Interviewer: The target is an (S)-ureidoglycine aminohydrolase cupin domain-containing protein from Chaetothyriales.

Its sequence is: MPVQHASKIAQYKVPNLPEAGPNVFFGDVLGNKRLTGSYFLLEGPDPSTPPKYPYDESGVLVKGELSIEDETGQKVHLTAGDVFFISEGSTVTFSTPKFALAYKTSNRAHSKL

The starting minibinder is: VPEEYAELLKEAKEEFEEKYFGSKDPAVEEIKQIYEKMIRLAKKGSFDSLEEVRDFLEELEEDIEEALQ

Designer: Every structure and outcome here is a computed prediction, with nothing measured in an experiment.

Interviewer: What does Gln69Asn do to the binder?

Designer: It ties with the starting design by the score. This is the binder's last residue, in a loop, and neither glutamine nor the shorter asparagine keeps a lasting contact with the target. The starting design remains the incumbent.

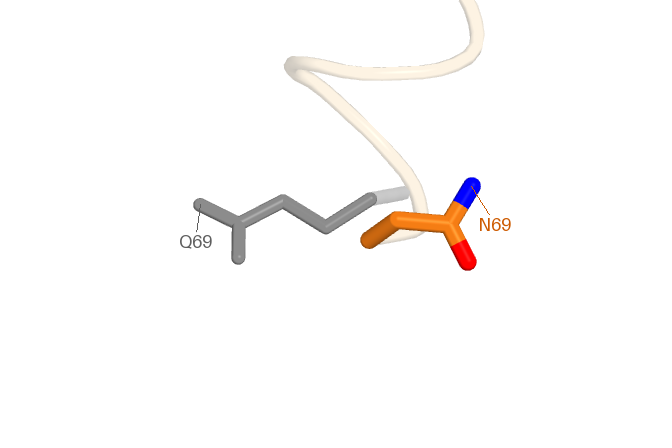
Gln69Asn, with the old side chain gray and the new one orange; target residues, blue in close-ups, are too distant to appear here. Dashes in these pictures mark polar contacts in a single prediction; some don't hold up in repeat predictions, and the text doesn't count them.

Interviewer: What about Ser46Glu, in the loop between helices 2 and 3?

Designer: That mutant is far inferior by the score. Serine hydrogen-bonds to the target's Tyr12 and rests against its Phe99, whereas with glutamate the binder cannot be placed reliably. A larger, charged group probably sits poorly beside those aromatic rings.

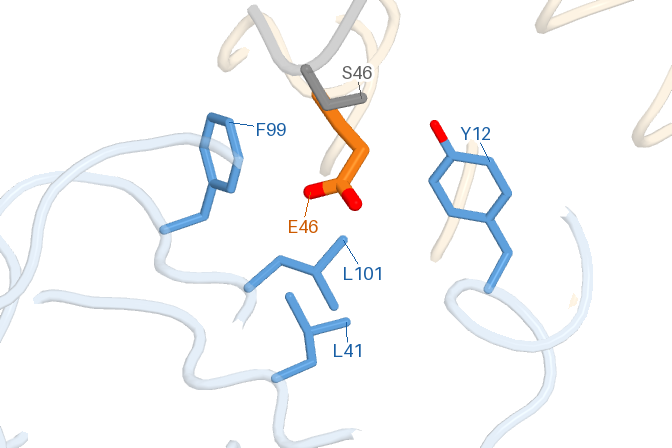
Ser46Glu, with target Tyr12, Leu41, Phe99 and Leu101.

Interviewer: How does Phe56Val fare in helix 3?

Designer: It is about level, so phenylalanine stays. The ring lies against target Lys8, Ile9, Gln11 and Tyr12, while valine reaches only Tyr12. Binder Met38 loses target Ile9, and binder Ser46 loses its hydrogen bond to Tyr12. Meanwhile, binder Glu59 trades its hydrogen bond with target Ser7 for bonds to the backbone of Lys8 and Ile9, which may compensate.

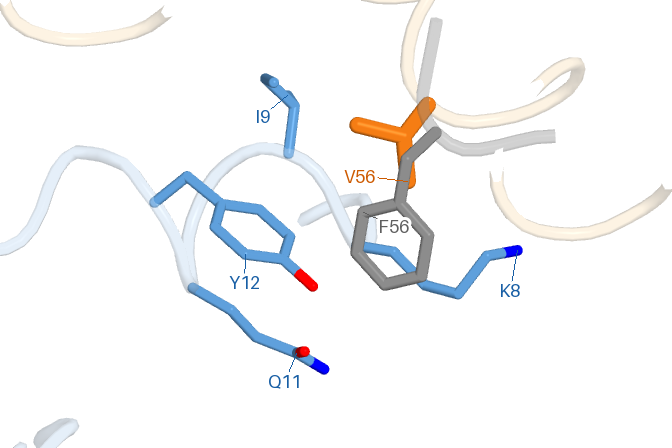
Phe56Val, with target Lys8, Ile9, Gln11 and Tyr12.

Interviewer: And Leu41Tyr, in the binder's helix 2?

Designer: The score hardly moves, and the incumbent stands. Like leucine, tyrosine touches the target's Tyr12, Leu41, Glu43 and Phe99, and it adds a hydrogen bond to Glu43. Binder Ile34 gains a contact, but Lys37, Met38 and Arg40 each give up some packing, so the gains and losses plausibly cancel.

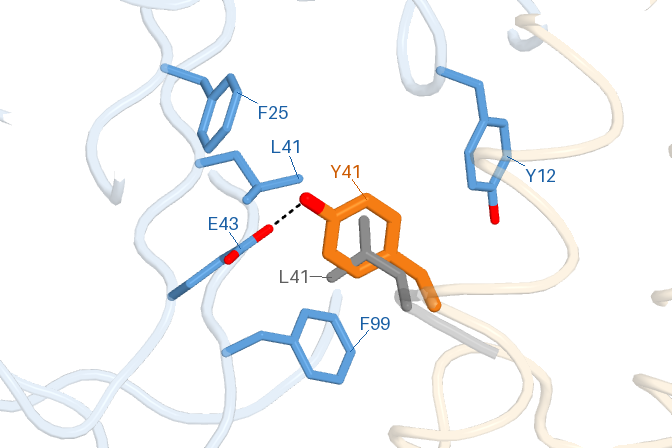
Binder Leu41Tyr, with target Tyr12, Phe25, Leu41, Glu43 and Phe99.

Interviewer: What happens with Leu60Ala in helix 3?

Designer: By the score, it is inferior by a wide margin. Leucine nestles against target Ile9, which alanine only grazes, and binder Ser46 loses its hydrogen bond to target Tyr12. Binder Ile34 now reaches Ile9, but apparently cannot replace the missing hydrophobic bulk.

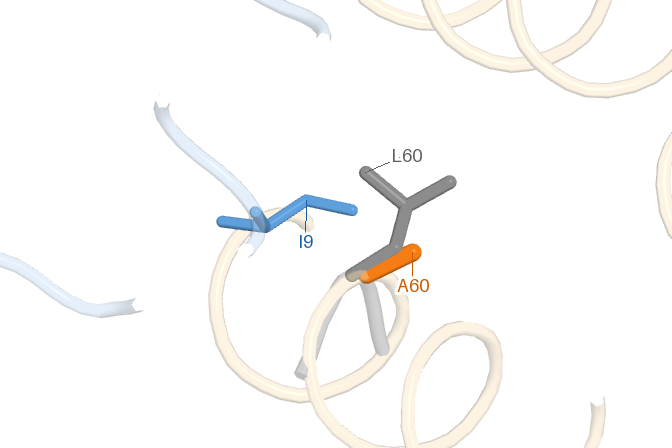
Leu60Ala, with target Ile9.

Interviewer: Back in the loop, what does Ser46Ala give?

Designer: A far inferior mutant. Alanine still meets target Phe99, and its backbone hydrogen-bonds to target Tyr12 and Lys63, but the serine hydroxyl is gone. Binder Lys44 and Glu52 gain contacts, while binder Ile34, Lys37 and Met38 lose theirs with target Lys13, Tyr12 and Ile9, respectively. That suggests helix 2 is seated less well.

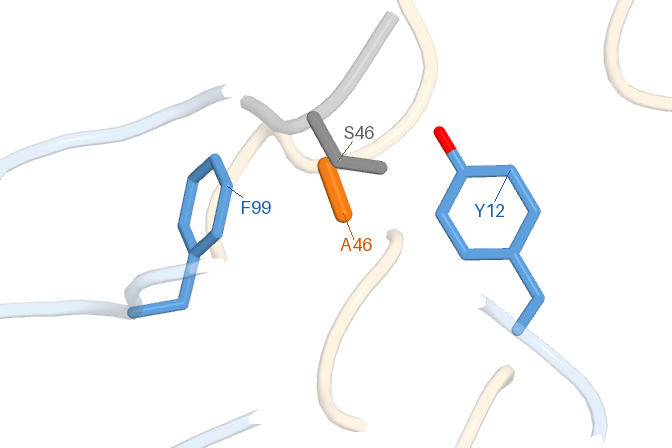
Ser46Ala, with target Tyr12 and Phe99.

Interviewer: What about Glu52Arg in helix 3?

Designer: The score marks it as greatly inferior. Glutamate forms a salt bridge with target Lys63, and arginine would put a positive charge beside that lysine. Repulsion is a reasonable inference, though the mutant yields no trustworthy arrangement of the complex to inspect.

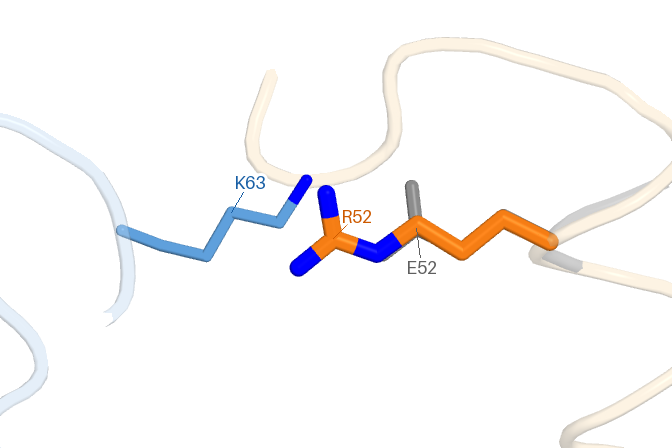
Glu52Arg laid onto the incumbent's pose, with target Lys63.

Interviewer: And Asp55Glu, further along that helix?

Designer: It is essentially even with the incumbent and is not kept. Aspartate only brushes target Lys8, while the longer glutamate forms a salt bridge with it. Such pairs compete with water, which may be why this one adds so little.

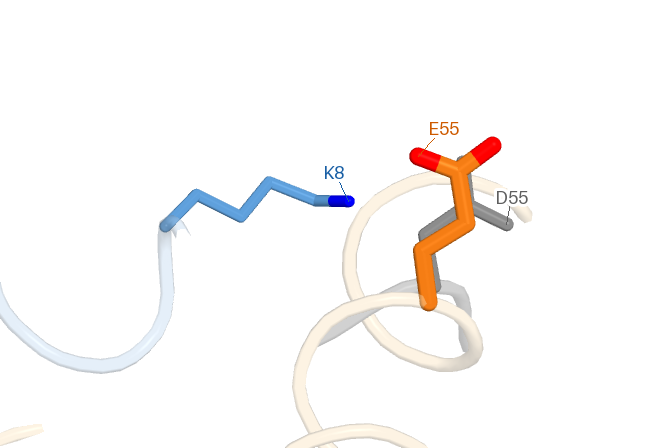
Asp55Glu, with target Lys8.

Interviewer: How does Asp55Asn compare?

Designer: It also ties, so aspartate stays. The neutral amide makes the same marginal contact with target Lys8, and binder Glu59 shifts its hydrogen bonding from target Ser7 to the backbone of Lys8 and Ile9. Charge at position 55 seems to matter little.

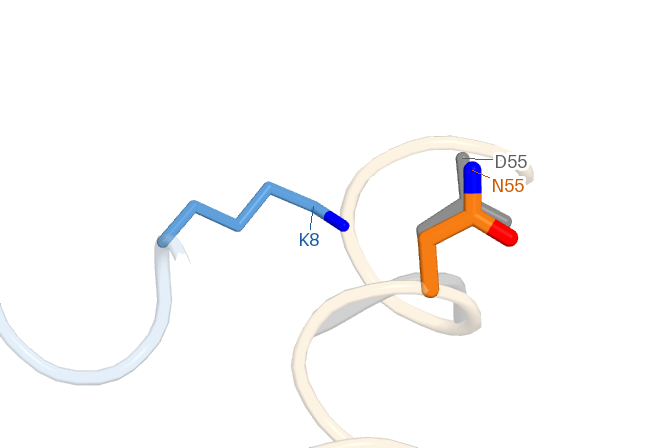
Asp55Asn, with target Lys8.

Interviewer: What does Asp48Gln do in the loop?

Designer: Nothing appreciable by the score, and the incumbent stands. Aspartate has a salt bridge with target Lys63, while glutamine makes no persistent contact. That bridge looks dispensable, perhaps because binder Glu52 still pairs with the same lysine.

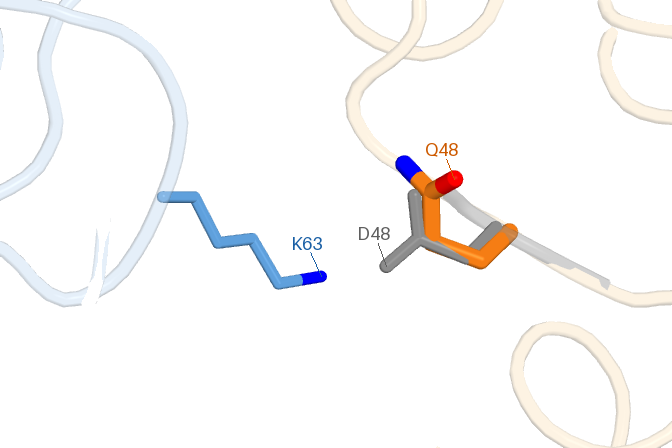
Asp48Gln, with target Lys63.

Interviewer: And Ser46Leu?

Designer: It is far inferior by the score. Leucine leans on target Tyr12 and Phe99 and bonds through its backbone to Lys63, but lacks serine's hydrogen bond to Tyr12. Despite new contacts elsewhere, binder Ile34, Lys37 and Met38 lose the same packing as with alanine. Taken together, the substitutions suggest this position needs a side chain that is both small and polar.

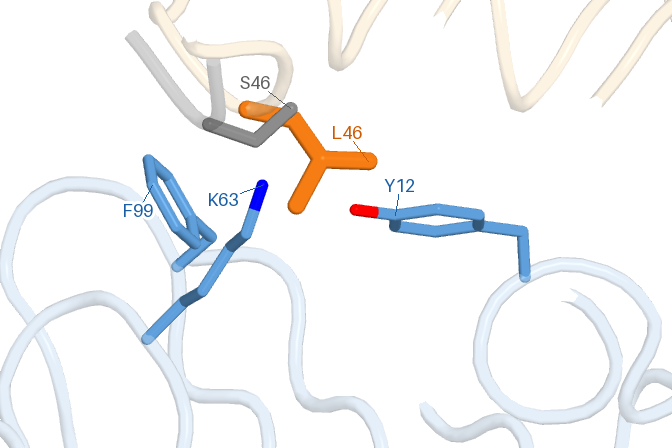
Ser46Leu, with target Tyr12, Lys63 and Phe99.

Interviewer: How does Glu59Met fare in helix 3?

Designer: It comes out about equal and is not adopted. Methionine keeps glutamate's packing against target Lys8 and Ile9 but gives up the hydrogen bond to Ser7 and the salt bridge with Lys8. Binder Asp55 pairs with that lysine instead, and binder Phe56 loses target Gln11. Glutamate's polar contacts appear replaceable.

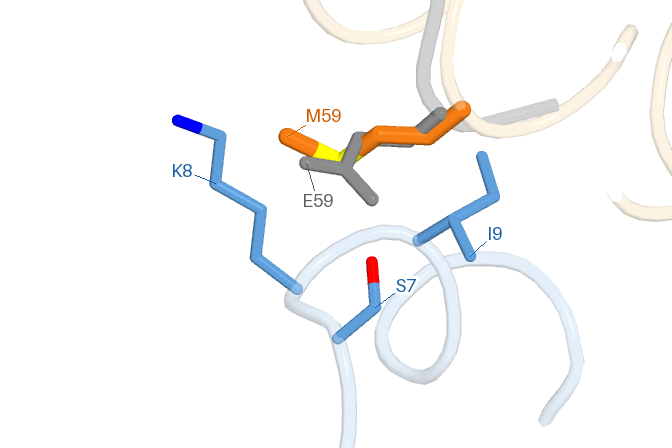
Glu59Met, with target Ser7, Lys8 and Ile9.

Interviewer: What about Glu52Lys?

Designer: That mutant is inferior by the score. The salt bridge to target Lys63 disappears, and the new lysine finds no stable partner on the target. Binder Asp48 also loses its bridge to Lys63, and binder Ser46 its hydrogen bond to target Tyr12. As with arginine, facing positive charges probably unsettle this region.

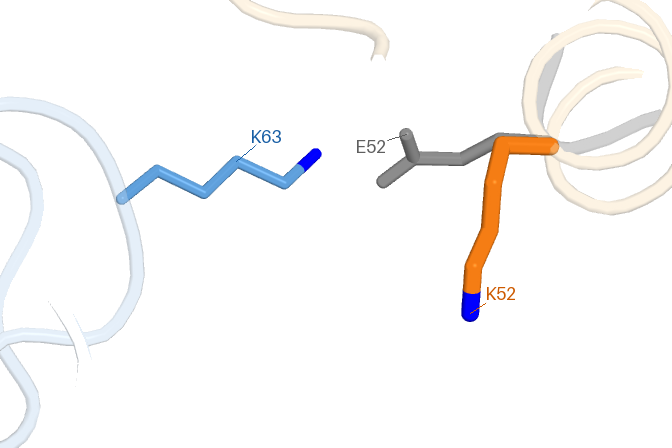
Glu52Lys, with target Lys63.

Interviewer: What does Glu59Leu give?

Designer: It is superior by the score and becomes the incumbent. Leucine keeps the packing against target Lys8 and Ile9 while shedding glutamate's hydrogen bond and salt bridge. Its compact, branched shape may suit the isoleucine and the lysine's hydrocarbon stem. Methionine touches the same residues without benefit, though, so contacts alone do not explain the gain.

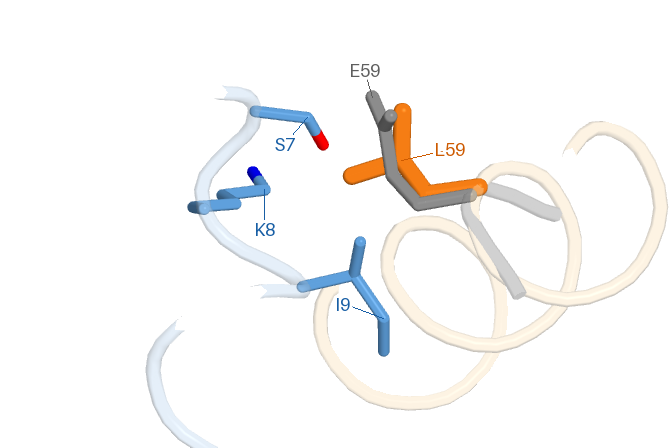
Glu59Leu, with target Ser7, Lys8 and Ile9.

Interviewer: With Leu59 in place, what does Lys37Leu do in helix 2?

Designer: It makes little difference, so lysine stays. Leucine retains contact with the target's Tyr12 and Leu41 but loses Phe25 and the hydrogen bond to the Val14 backbone. New packing of binder Ile34 against target Tyr12, and of binder Leu59 against target Ser7, may offset that.

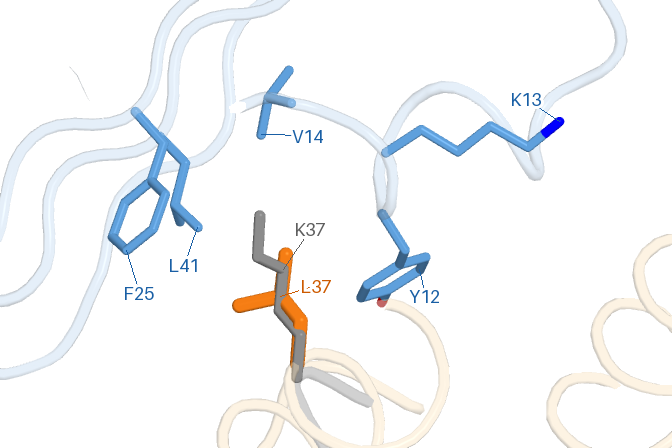
Lys37Leu, with target Tyr12, Lys13, Val14, Phe25 and Leu41.

Interviewer: And Leu41Met in the binder?

Designer: By the score it is superior, so the incumbent now carries Leu41Met/Glu59Leu. Methionine meets the same target residues as leucine: Tyr12, Leu41, Glu43 and Phe99. Around it, binder Lys37 gains a salt bridge with target Glu43 while losing its bond to the Val14 backbone, binder Lys44 settles against Glu43, and binder Leu59 loses target Ile9. A flexible, unbranched side chain may let its neighbours fit around Glu43 better than leucine or tyrosine does.

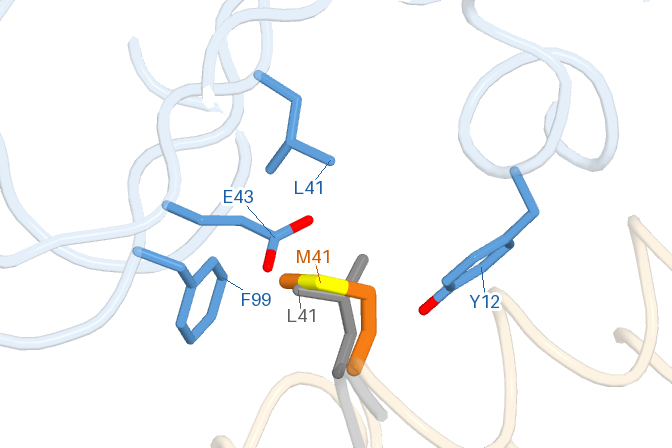
Binder Leu41Met, with target Tyr12, Leu41, Glu43 and Phe99.

Interviewer: What does Gln69Asn do on this incumbent?

Designer: The score is practically unchanged, and glutamine stays. As before, neither amide at the end of the chain engages the target consistently.

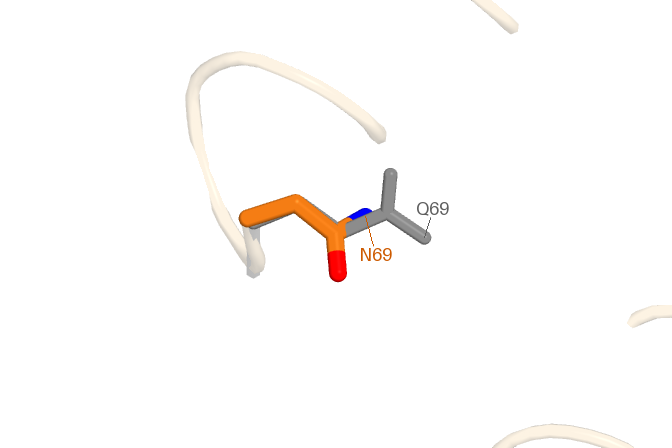
Gln69Asn, with no target residue near enough to draw.

Interviewer: How does Met38Phe fare in helix 2?

Designer: It is inferior by the score. Phenylalanine touches target Ile9 and Tyr12, as methionine does. Binder Asp55 gains a salt bridge with target Lys8 and binder Leu59 regains Ile9, but binder Lys37 loses its bridge to target Glu43. The rigid ring may shift the binder unfavourably, although the contacts do not settle the cause.

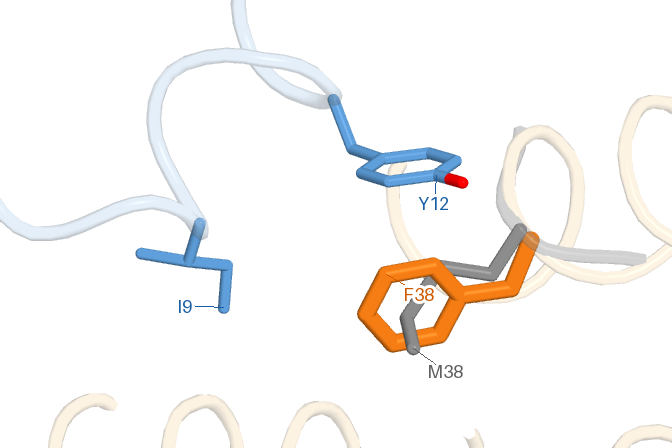
Met38Phe, with target Ile9 and Tyr12.

Interviewer: Which design is best overall?

Designer: Leu41Met/Glu59Leu, which is far superior to the starting design by the score and has a confidently predicted interface.

Its sequence is: VPEEYAELLKEAKEEFEEKYFGSKDPAVEEIKQIYEKMIRMAKKGSFDSLEEVRDFLELLEEDIEEALQ

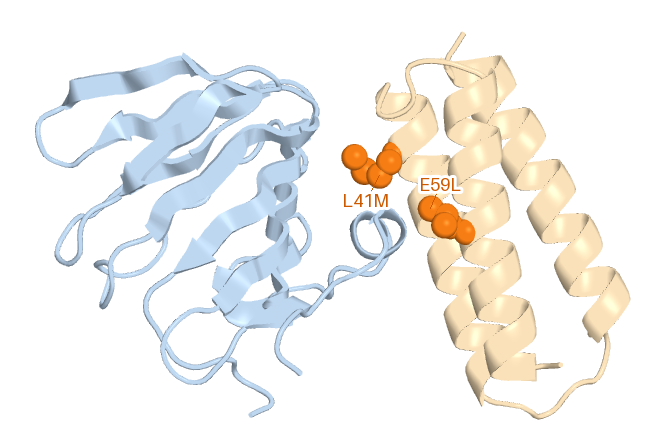
The final complex, with the target pale blue, the binder pale orange and the Leu41Met/Glu59Leu side chains as orange spheres.

Interviewer: What does this target want from a binder?

Designer: The predictions favour hydrophobic cover over the target's Ile9, Tyr12, Leu41 and Phe99, supplied by binder Met38, Met41, Phe47 and Phe56. They prefer methionine to phenylalanine at binder position 38, and to leucine or tyrosine at 41, while 56 tolerates valine. Leucine is favoured at 59, beside target Lys8. It is also strongly preferred to alanine at 60, although Leu60 is not among the final design's direct contacts.

Around that patch, the modelled interface pairs opposite charges: binder Lys37 and Arg40 with target Glu43, binder Asp63 with target Lys13, and binder Asp48 and Glu52 with target Lys63. Not every salt bridge counts, since removing the one at 48 or adding one at 55 changes little. Above all, the predictions favour keeping the binder's small, polar Ser46 against target Tyr12 and Phe99, and avoiding a positive charge at 52, lost bulk at 60 or a phenylalanine ring at 38.